Scientist: A histidine on one strand of the Contactin-1 fibronectin type-III domain sits among the side chains of a 64-residue minibinder. What surrounds it?

The target sequence is: APTEVGVKVLSSSEISVHWEHVLEKIVESYQIRYWAAHDKEEAANRVQVTSQEYSARLENLLPDTQYFIEVGACNSAGCGPPSDMIEAFTKKAPPS

The starting binder is: ERELEEEEADLEELLDILEEAMEEAAREVRERGSKRAERILEILRRMYIPALEMLNRVRVRMKQ

This is the structural model for those sequences.
Amino acid sequence: APTEVGVKVLSSSEISVHWEHVLEKIVESYQIRYWAAHDKEEAANRVQVTSQEYSARLENLLPDTQYFIEVGACNSAGCGPPSDMIEAFTKKAPPS
Amino acid sequence: ERELEEEEADLEELLDILEEAMEEAAREVRERGSKRAERILEILRRMYIPALEMLNRVRVRMKQ
Repeated sequence: APTEVGVKVLSSSEISVHWEHVLEKIVESYQIRYWAAHDKEEAANRVQVTSQEYSARLENLLPDTQYFIEVGACNSAGCGPPSDMIEAFTKKAPPS
Repeated sequence: ERELEEEEADLEELLDILEEAMEEAAREVRERGSKRAERILEILRRMYIPALEMLNRVRVRMKQ
């Protein structure tokens, strides 16, 4: 499982997630699960990136909202245990 | 409250500095294929993630 995961809040609608690669040769991809704190975890959104990536961008997020984020290393057999859950808050939307 | 705001600002400045250095190193890798720049990127990334973690913890505490 990834042990070093950081998040950067980019805006009211975007968060970038950064991680250290797991040193296993069998890692084919990383899956990022995220969901708003007011939603159930079962409704989590997922982003998948290739094993060469060190980051992923989460888009179309709700403004001023708490999100939980987990990163897992995956291969054809499935995903291993996720990272520790990280919380982050998106920024408030600019006045229209 | 004031202490958390100061910590947040310091960490934001640190992250800005790291991001600039990482961008410069990445450019050297793209343009020159520099193995030294690749090593520098690896080192900077190892510093970047903990700094992000620290900033996130400060911001979460500010929400409490």

Colleague: All structures and outcomes here are computed predictions, with no measured affinities behind them. That histidine, target H18, meets Y48, I49 and L52 on the binder's second helix. This helix lies across the target's strands and reaches its loop residues E20, Y54 and D64. From the first helix, binder E19 pairs with target K8.

Scientist: How would you categorise K to F at binder position 63: affinity-enhancing, affinity-reducing or affinity-neutral?

Colleague: Affinity-reducing, as predicted. Binder K63 forms a salt bridge with target D64 and rests against F89. Phenylalanine could suit an aromatic neighbour but cannot pair with an acid, which may explain the decline. The variant has no reliable pose, and the start remains the best design so far.

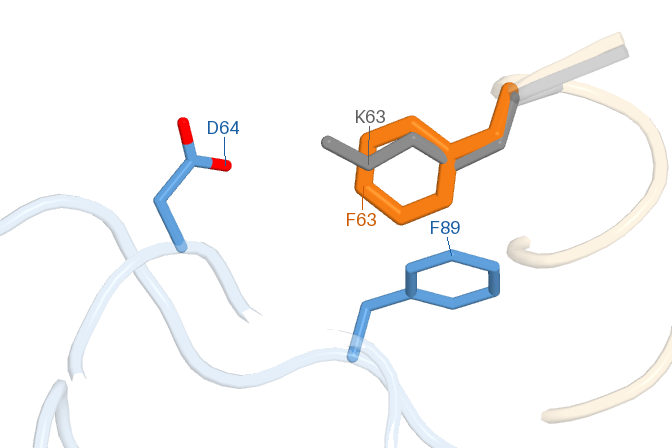
K to F at position 63 beside target D64 and F89, with the old side chain gray, the new one orange and target residues blue. Throughout, dashed lines are the polar contacts of just the one model drawn; the text follows the consensus of the predictions, so the two can differ.

Scientist: Do R to K at position 45 and L to M at position 52 reduce affinity?

Colleague: Yes, predicted affinity falls sharply, so neither is kept. Binder R45 lies against target Y54, while L52 fits against G6, V7, K8 and H18. Both substitutions are conservative, yet the variant cannot be placed with confidence. Side-chain shape may matter, though either change could be responsible.

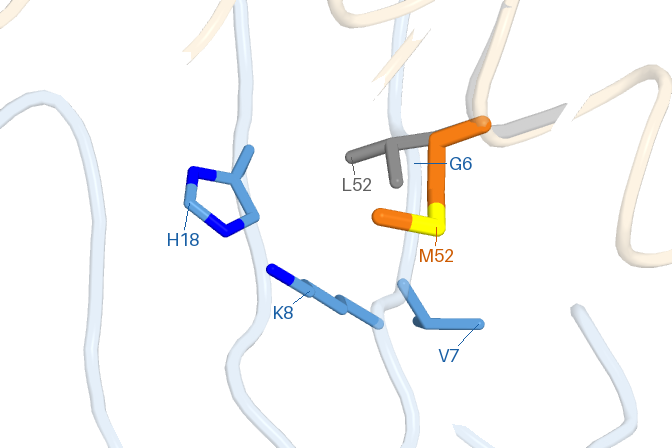
L to M at position 52, overlaid on the earlier design's pose, with target G6, V7, K8 and H18.

Scientist: Evaluate the effect of R to Y at position 46.

Colleague: There is no discernible effect on predicted affinity. The arginine only grazes target E20, and the tyrosine only grazes E4, while binder R45 picks up a salt bridge with E20. Position 46 seems peripheral here, and the starting design stays.

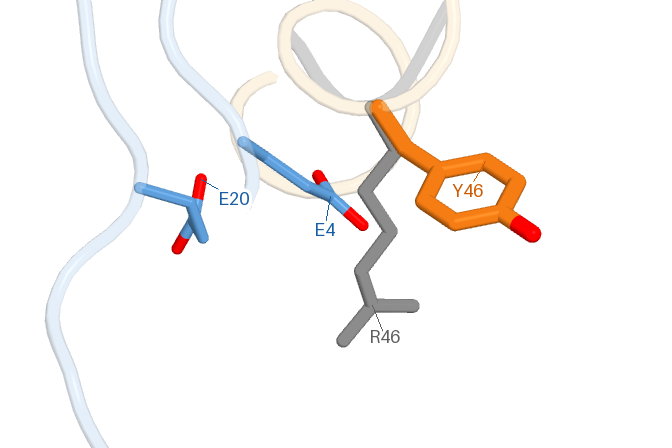
R to Y at position 46, with target E4 and E20.

Scientist: If we introduce E to W at position 19, E to F at position 53 and K to R at position 63, should the binder improve?

Colleague: No, expect a decline, and nothing carries forward. Tryptophan cannot keep binder E19's salt bridge with target K8. That might outweigh removing binder E53's negative charge from beside target E4, while position 63 stays positive. Without a dependable pose, this is only an inference.

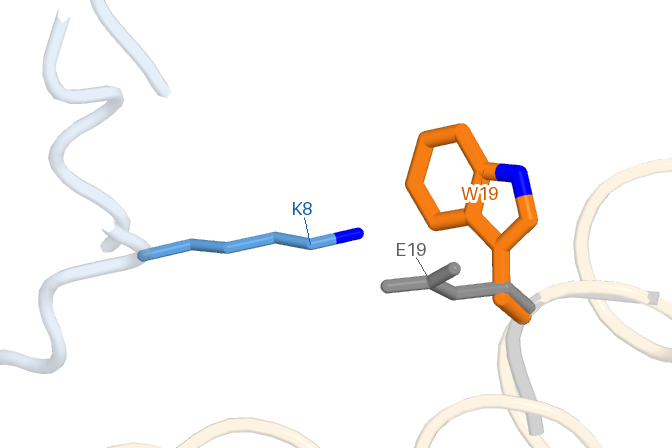
E to W at position 19, overlaid on the earlier design's pose, with target K8.

Scientist: Suppose we introduce L to M at position 52, E to Q at position 53 and V to K at position 60. What happens to binding?

Colleague: It is predicted to weaken greatly, so the start stands. Binder V60 leans on target E87 and E53 hydrogen-bonds to the backbone of V5, but the new contacts are uncertain. Both variants with methionine at position 52 fare badly, which casts suspicion on it without isolating it.

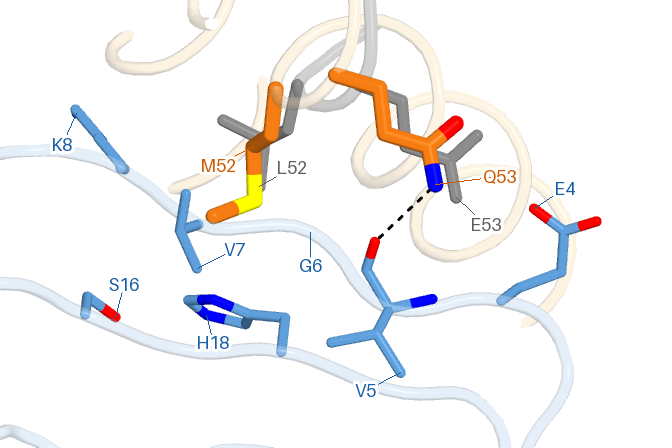
L to M at position 52 and E to Q at position 53, with target E4 through K8, S16 and H18.

Scientist: Do E to R at position 53 and K to R at position 63 compromise recognition of the target?

Colleague: No, predicted recognition improves, making this the best design so far. Binder R53 turns a like-charge encounter with target E4 into a salt bridge, keeps the backbone hydrogen bond to V5 and also nestles against that valine. Binder R63 retains the contacts with D64 and F89. Relieving repulsion is a plausible cause, although the substitutions come together.

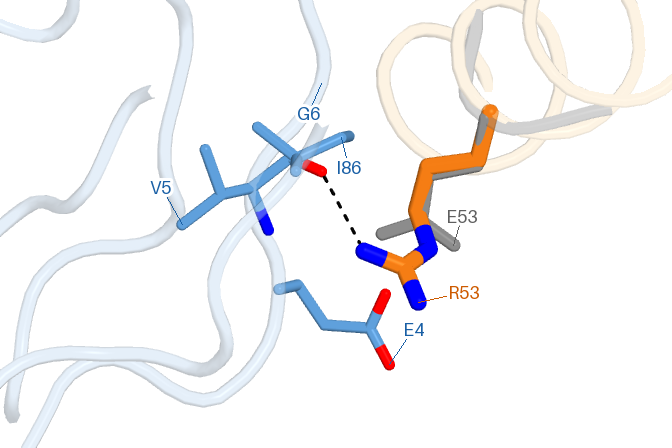
E to R at position 53, with target E4, V5, G6 and I86.

Scientist: Which category fits L to Q at position 52?

Colleague: Strongly affinity-reducing in the prediction, so leucine stays. It covers target G6, V7, K8 and H18, where glycine's lack of a side chain lets a neighbour approach the strand closely. Glutamine yields no trustworthy pose, plausibly because burying a polar amide there is costly. This variant shows that position 52 matters on its own.

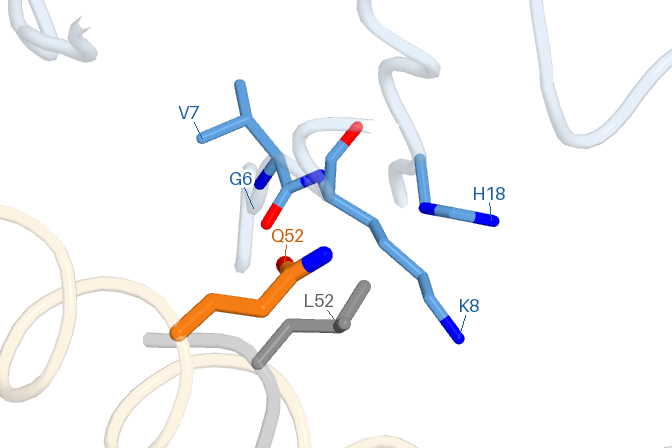
L to Q at position 52, with target G6, V7, K8 and H18.

Scientist: Does P to R at position 50 reduce affinity?

Colleague: No, it raises predicted affinity and carries forward. Proline makes no lasting target contact, whereas arginine forms a salt bridge with target E4. Binder R46 also gains one with E20. Charge matching probably helps, and removing a proline may steady the helix too.

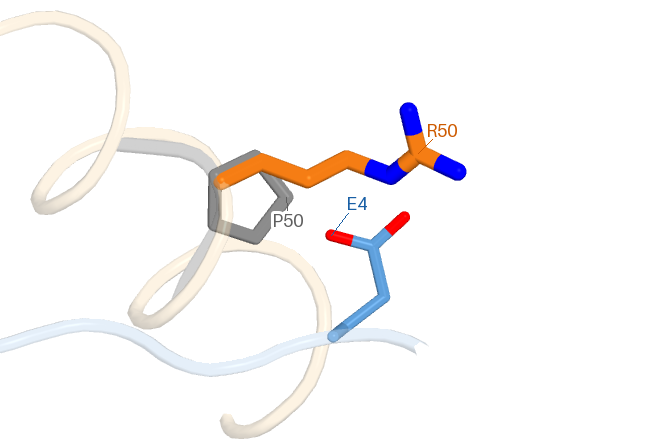
P to R at position 50, with target E4.

Scientist: Evaluate L to V at position 52, R to G at position 53 and N to I at position 56 together.

Colleague: Predicted affinity decreases steeply, and all are dropped. No clear pose emerges, but each is chemically suspect. Valine has less reach than leucine, glycine cannot pair with target E4, and isoleucine lacks the amide with which binder N56 presumably makes its hydrogen bond to the backbone of target E87.

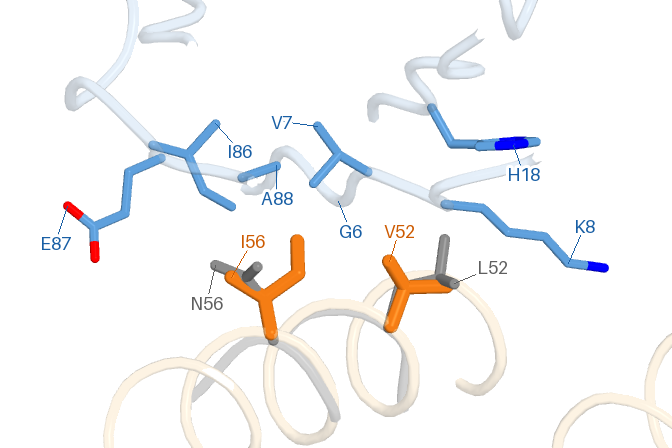
L to V at position 52 and N to I at position 56, overlaid on the earlier design's pose, with target G6 through K8, H18 and I86 through A88.

Scientist: With R to Q at position 59, should we expect improvement?

Colleague: Yes, improvement is expected, and this becomes the best design so far. Arginine has no consistent contact, and glutamine merely brushes target V9. Binder R63 gains a hydrogen bond to the backbone of target T90, while R46 loses its bridge to E20. These mixed changes do not clearly explain the gain.

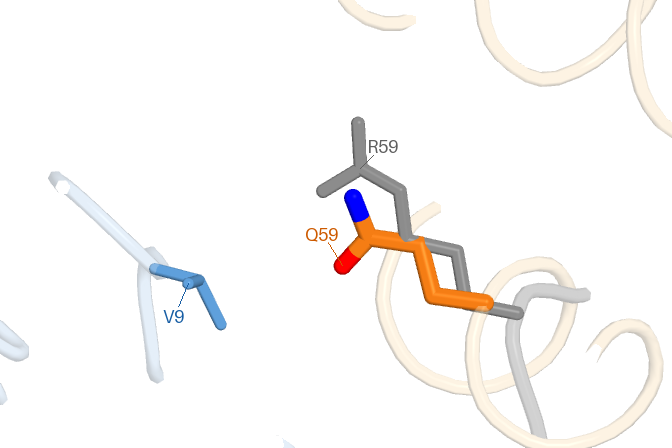
R to Q at position 59, with target V9.

Scientist: Suppose we make Y to F at position 48 and R to V at position 63. What happens?

Colleague: Binding is expected to weaken, so neither is adopted. Binder F48 still lies against target H18. Binder V63 still touches F89, but gives up the salt bridge to D64 and the hydrogen bond to T90. Those losses seem the likelier cause, though the missing tyrosine hydroxyl could contribute.

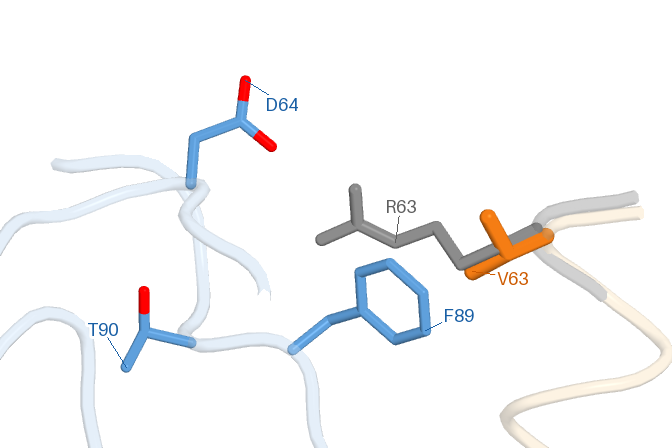
R to V at position 63, with target D64, F89 and T90.

Scientist: Do R to Y at position 50, R to I at position 53 and R to V at position 63 compromise recognition?

Colleague: Yes, modelled recognition is compromised, and the arginines stay. The new side chains touch target E4, V5 and F89 respectively, but the salt bridges to E4 and D64 vanish. Binder R46 regains E20 and N56 meets V7, apparently too little to compensate.

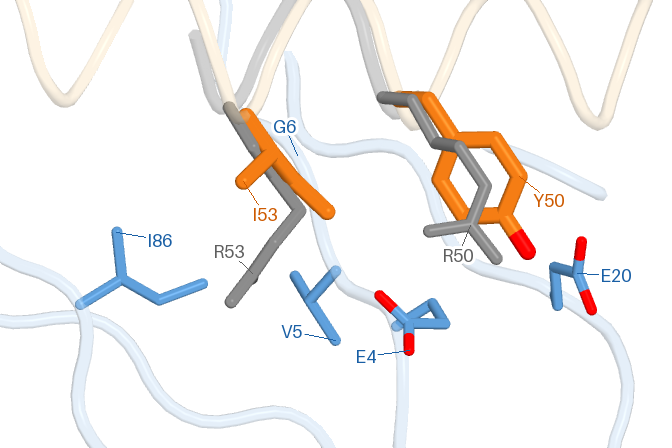
R to I at position 53 and R to Y at position 50, with target E4, V5, G6, E20 and I86.

Scientist: Categorise N to Y at position 56 combined with R to Y at position 63.

Colleague: Strongly affinity-reducing, by prediction, and not retained. Binder N56 touches target I86 and hydrogen-bonds to the backbone of E87. Binder Y56 touches and hydrogen-bonds to E87 but loses that backbone bond, while Y63 has no stable contact. Binder R53 also loses its bridge to E4, and V60 its contact with E87, suggesting that the rings disturb the wider fit.

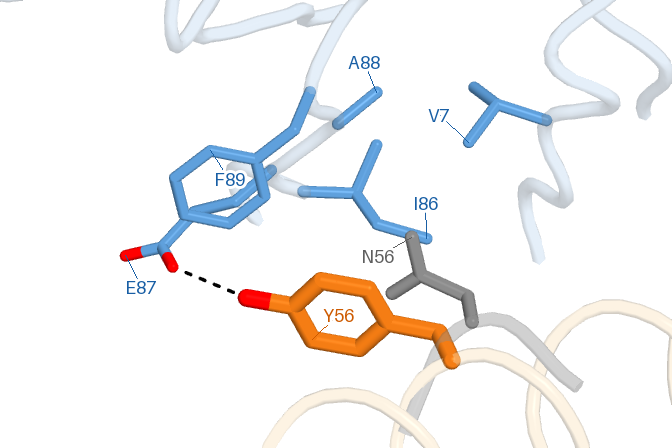
N to Y at position 56, with target V7 and I86 through F89.

Scientist: Do E to D at position 19, R to E at position 45 and R to F at position 53 reduce affinity?

Colleague: Yes, computed affinity drops greatly, so none is kept. Aspartate shortens the reach toward target K8, glutamate replaces an arginine that touches and hydrogen-bonds to Y54, and phenylalanine cannot pair with E4. Any of these might contribute, and the pose is too uncertain to say more.

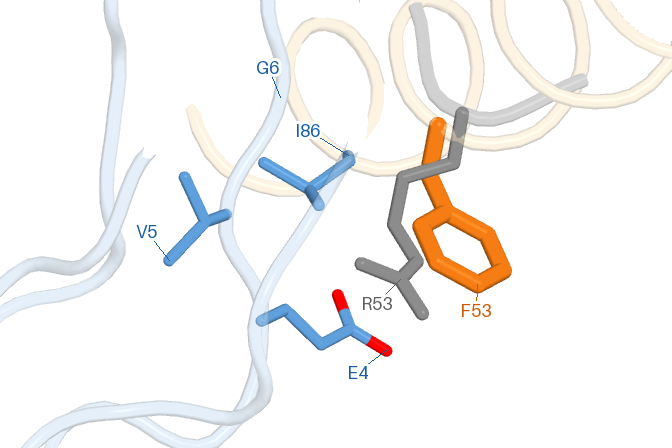
R to F at position 53, with target E4, V5, G6 and I86.

Scientist: Evaluate E to S at position 1, Q to Y at position 59 and V to I at position 60.

Colleague: Predicted affinity increases, and all three enter the best design so far. Binder I60 reaches target F89 as well as E87, whereas neither Y59 nor the loop residue S1 holds a target contact. Binder R46 regains E20 and N56 meets V7, while R63 loses its bond to T90. The larger side chain at position 60 may help, but this variant alone cannot assign credit.

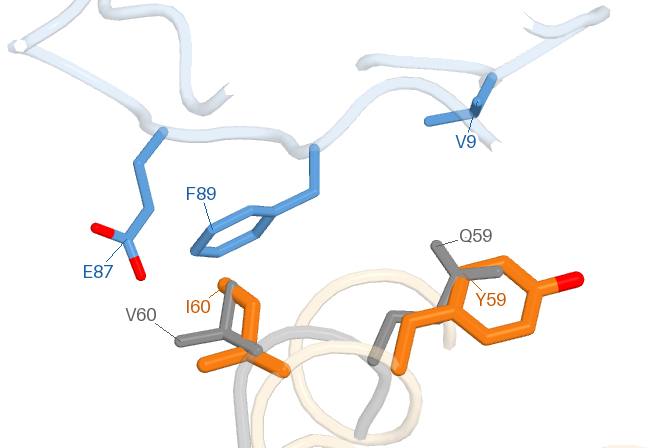
V to I at position 60 and Q to Y at position 59, with target V9, E87 and F89.

Scientist: If we introduce I to V at position 60 alone, should the binder improve?

Colleague: No, expect a decline. This reversal isolates a benefit of isoleucine, which stays. Both side chains touch target E87 and F89 here, so their partners do not explain the difference. Isoleucine's extra carbon may simply fill the space better.

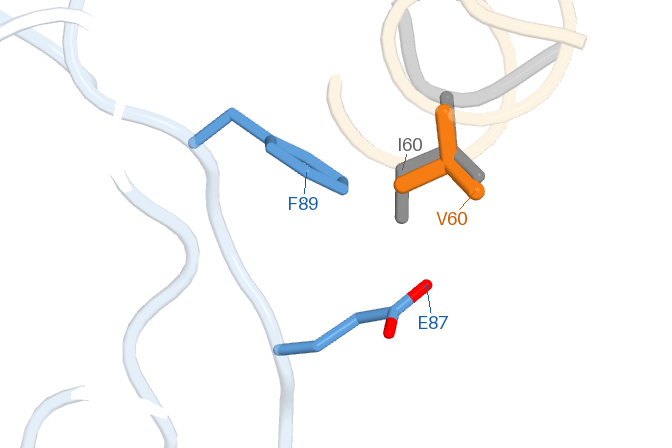
I to V at position 60, with target E87 and F89.

Scientist: Suppose we introduce R to Q at position 53. What happens to binding?

Colleague: Little change is predicted, and arginine remains. Glutamine replaces the salt bridge to target E4 with a hydrogen bond and preserves the contacts with V5. Positive charge thus seems dispensable here, at least with binder R50 also pairing with E4.

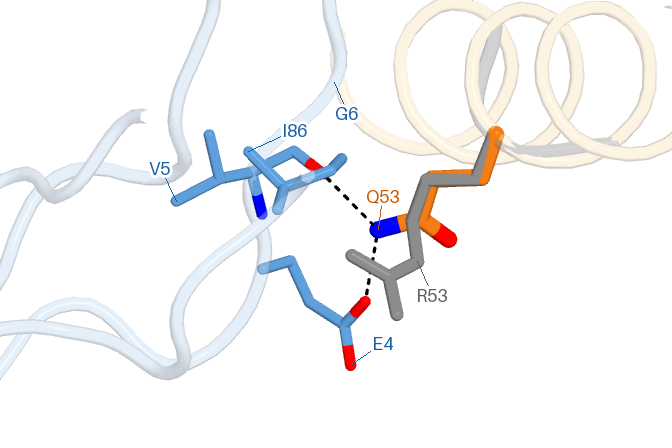
R to Q at position 53, with target E4, V5, G6 and I86.

Scientist: Do I to Q at position 49 and R to A at position 50 compromise recognition?

Colleague: Yes, predicted recognition suffers, and both are set aside. Binder I49 spans target E4, V5, H18, W19 and E20, whereas glutamine touches and hydrogen-bonds to E20 alone. Alanine loses the bridge to E4. The binder shifts, bringing its L15, D16 and L55 against target K8 but losing R45's hydrogen bond to Y54, R46's bridge to E20 and L52's contact with V7. The original pair probably helps hold the helix in register.

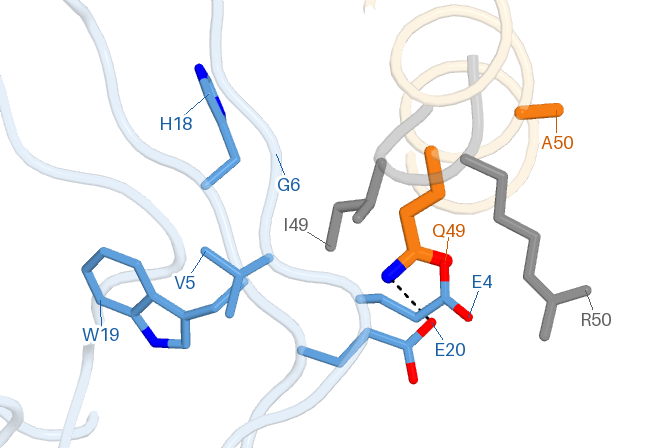
I to Q at position 49 and R to A at position 50, with target E4 through G6 and H18 through E20.

Scientist: How would you categorise L to F at position 52 with I to H at position 60?

Colleague: As a large predicted reduction in affinity, so neither is taken up. Phenylalanine may be too bulky for leucine's place against target G6, V7, K8 and H18, and histidine may fit poorly against E87 and F89. No reliable pose is available to distinguish these explanations.

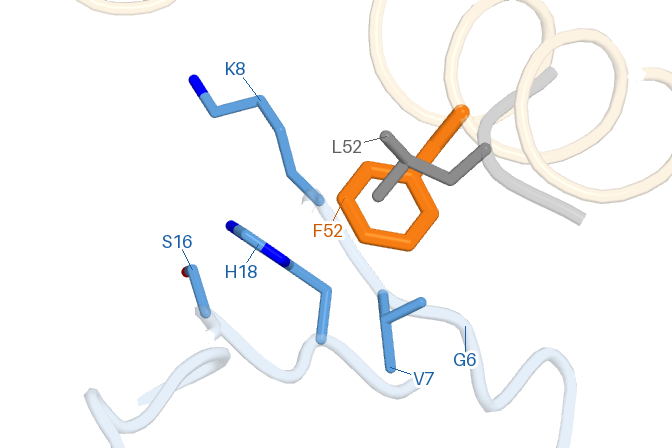
L to F at position 52, with target G6, V7, K8, S16 and H18.

Scientist: Which design ranks best overall?

Colleague: The one that differs from the start by E to S at position 1, P to R at 50, E to R at 53, R to Y at 59, V to I at 60 and K to R at 63. It ranks far above the start, with a confidently predicted interface.

Its sequence is: SRELEEEEADLEELLDILEEAMEEAAREVRERGSKRAERILEILRRMYIRALRMLNRVYIRMRQ

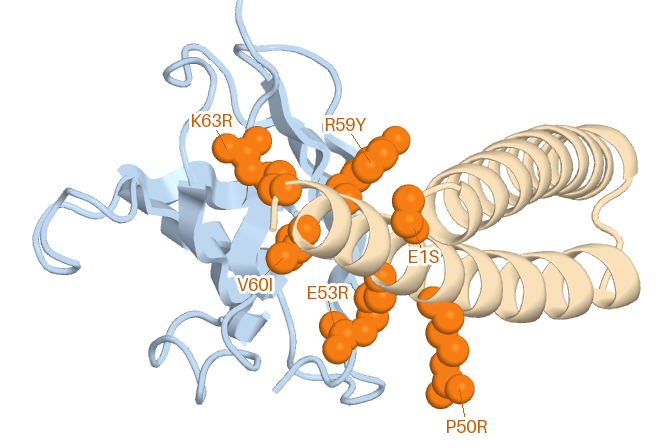
The whole final complex, with the target pale blue, the binder pale orange and side chains that differ from the start as orange spheres.

Scientist: What does this target want from a binder?

Colleague: The predictions favor a helix with a hydrophobic centre: leucine at position 52 over target G6 through K8 and H18, isoleucine at 49 beside it, and an aromatic ring at 48 against H18. Further along, they favor isoleucine over valine at 60, against target E87 and F89, and keep asparagine at 56 for its bond to E87's backbone.

Around that centre, they favor complementary charges: arginine at 50 for target E4, arginine or glutamine at 53 for E4 and V5, and a long positive side chain at 63 for D64 and F89. Binder E19, R45 and R46 complete the rim against target K8, Y54 and E20 respectively.

They disfavor every replacement tried for binder L52, though only glutamine appears alone, as well as proline at 50 and the uncharged side chains tried at 63. On the weaker evidence of combined substitutions, they also argue against an acid at 53, a polar side chain at 49, and isoleucine or tyrosine at 56.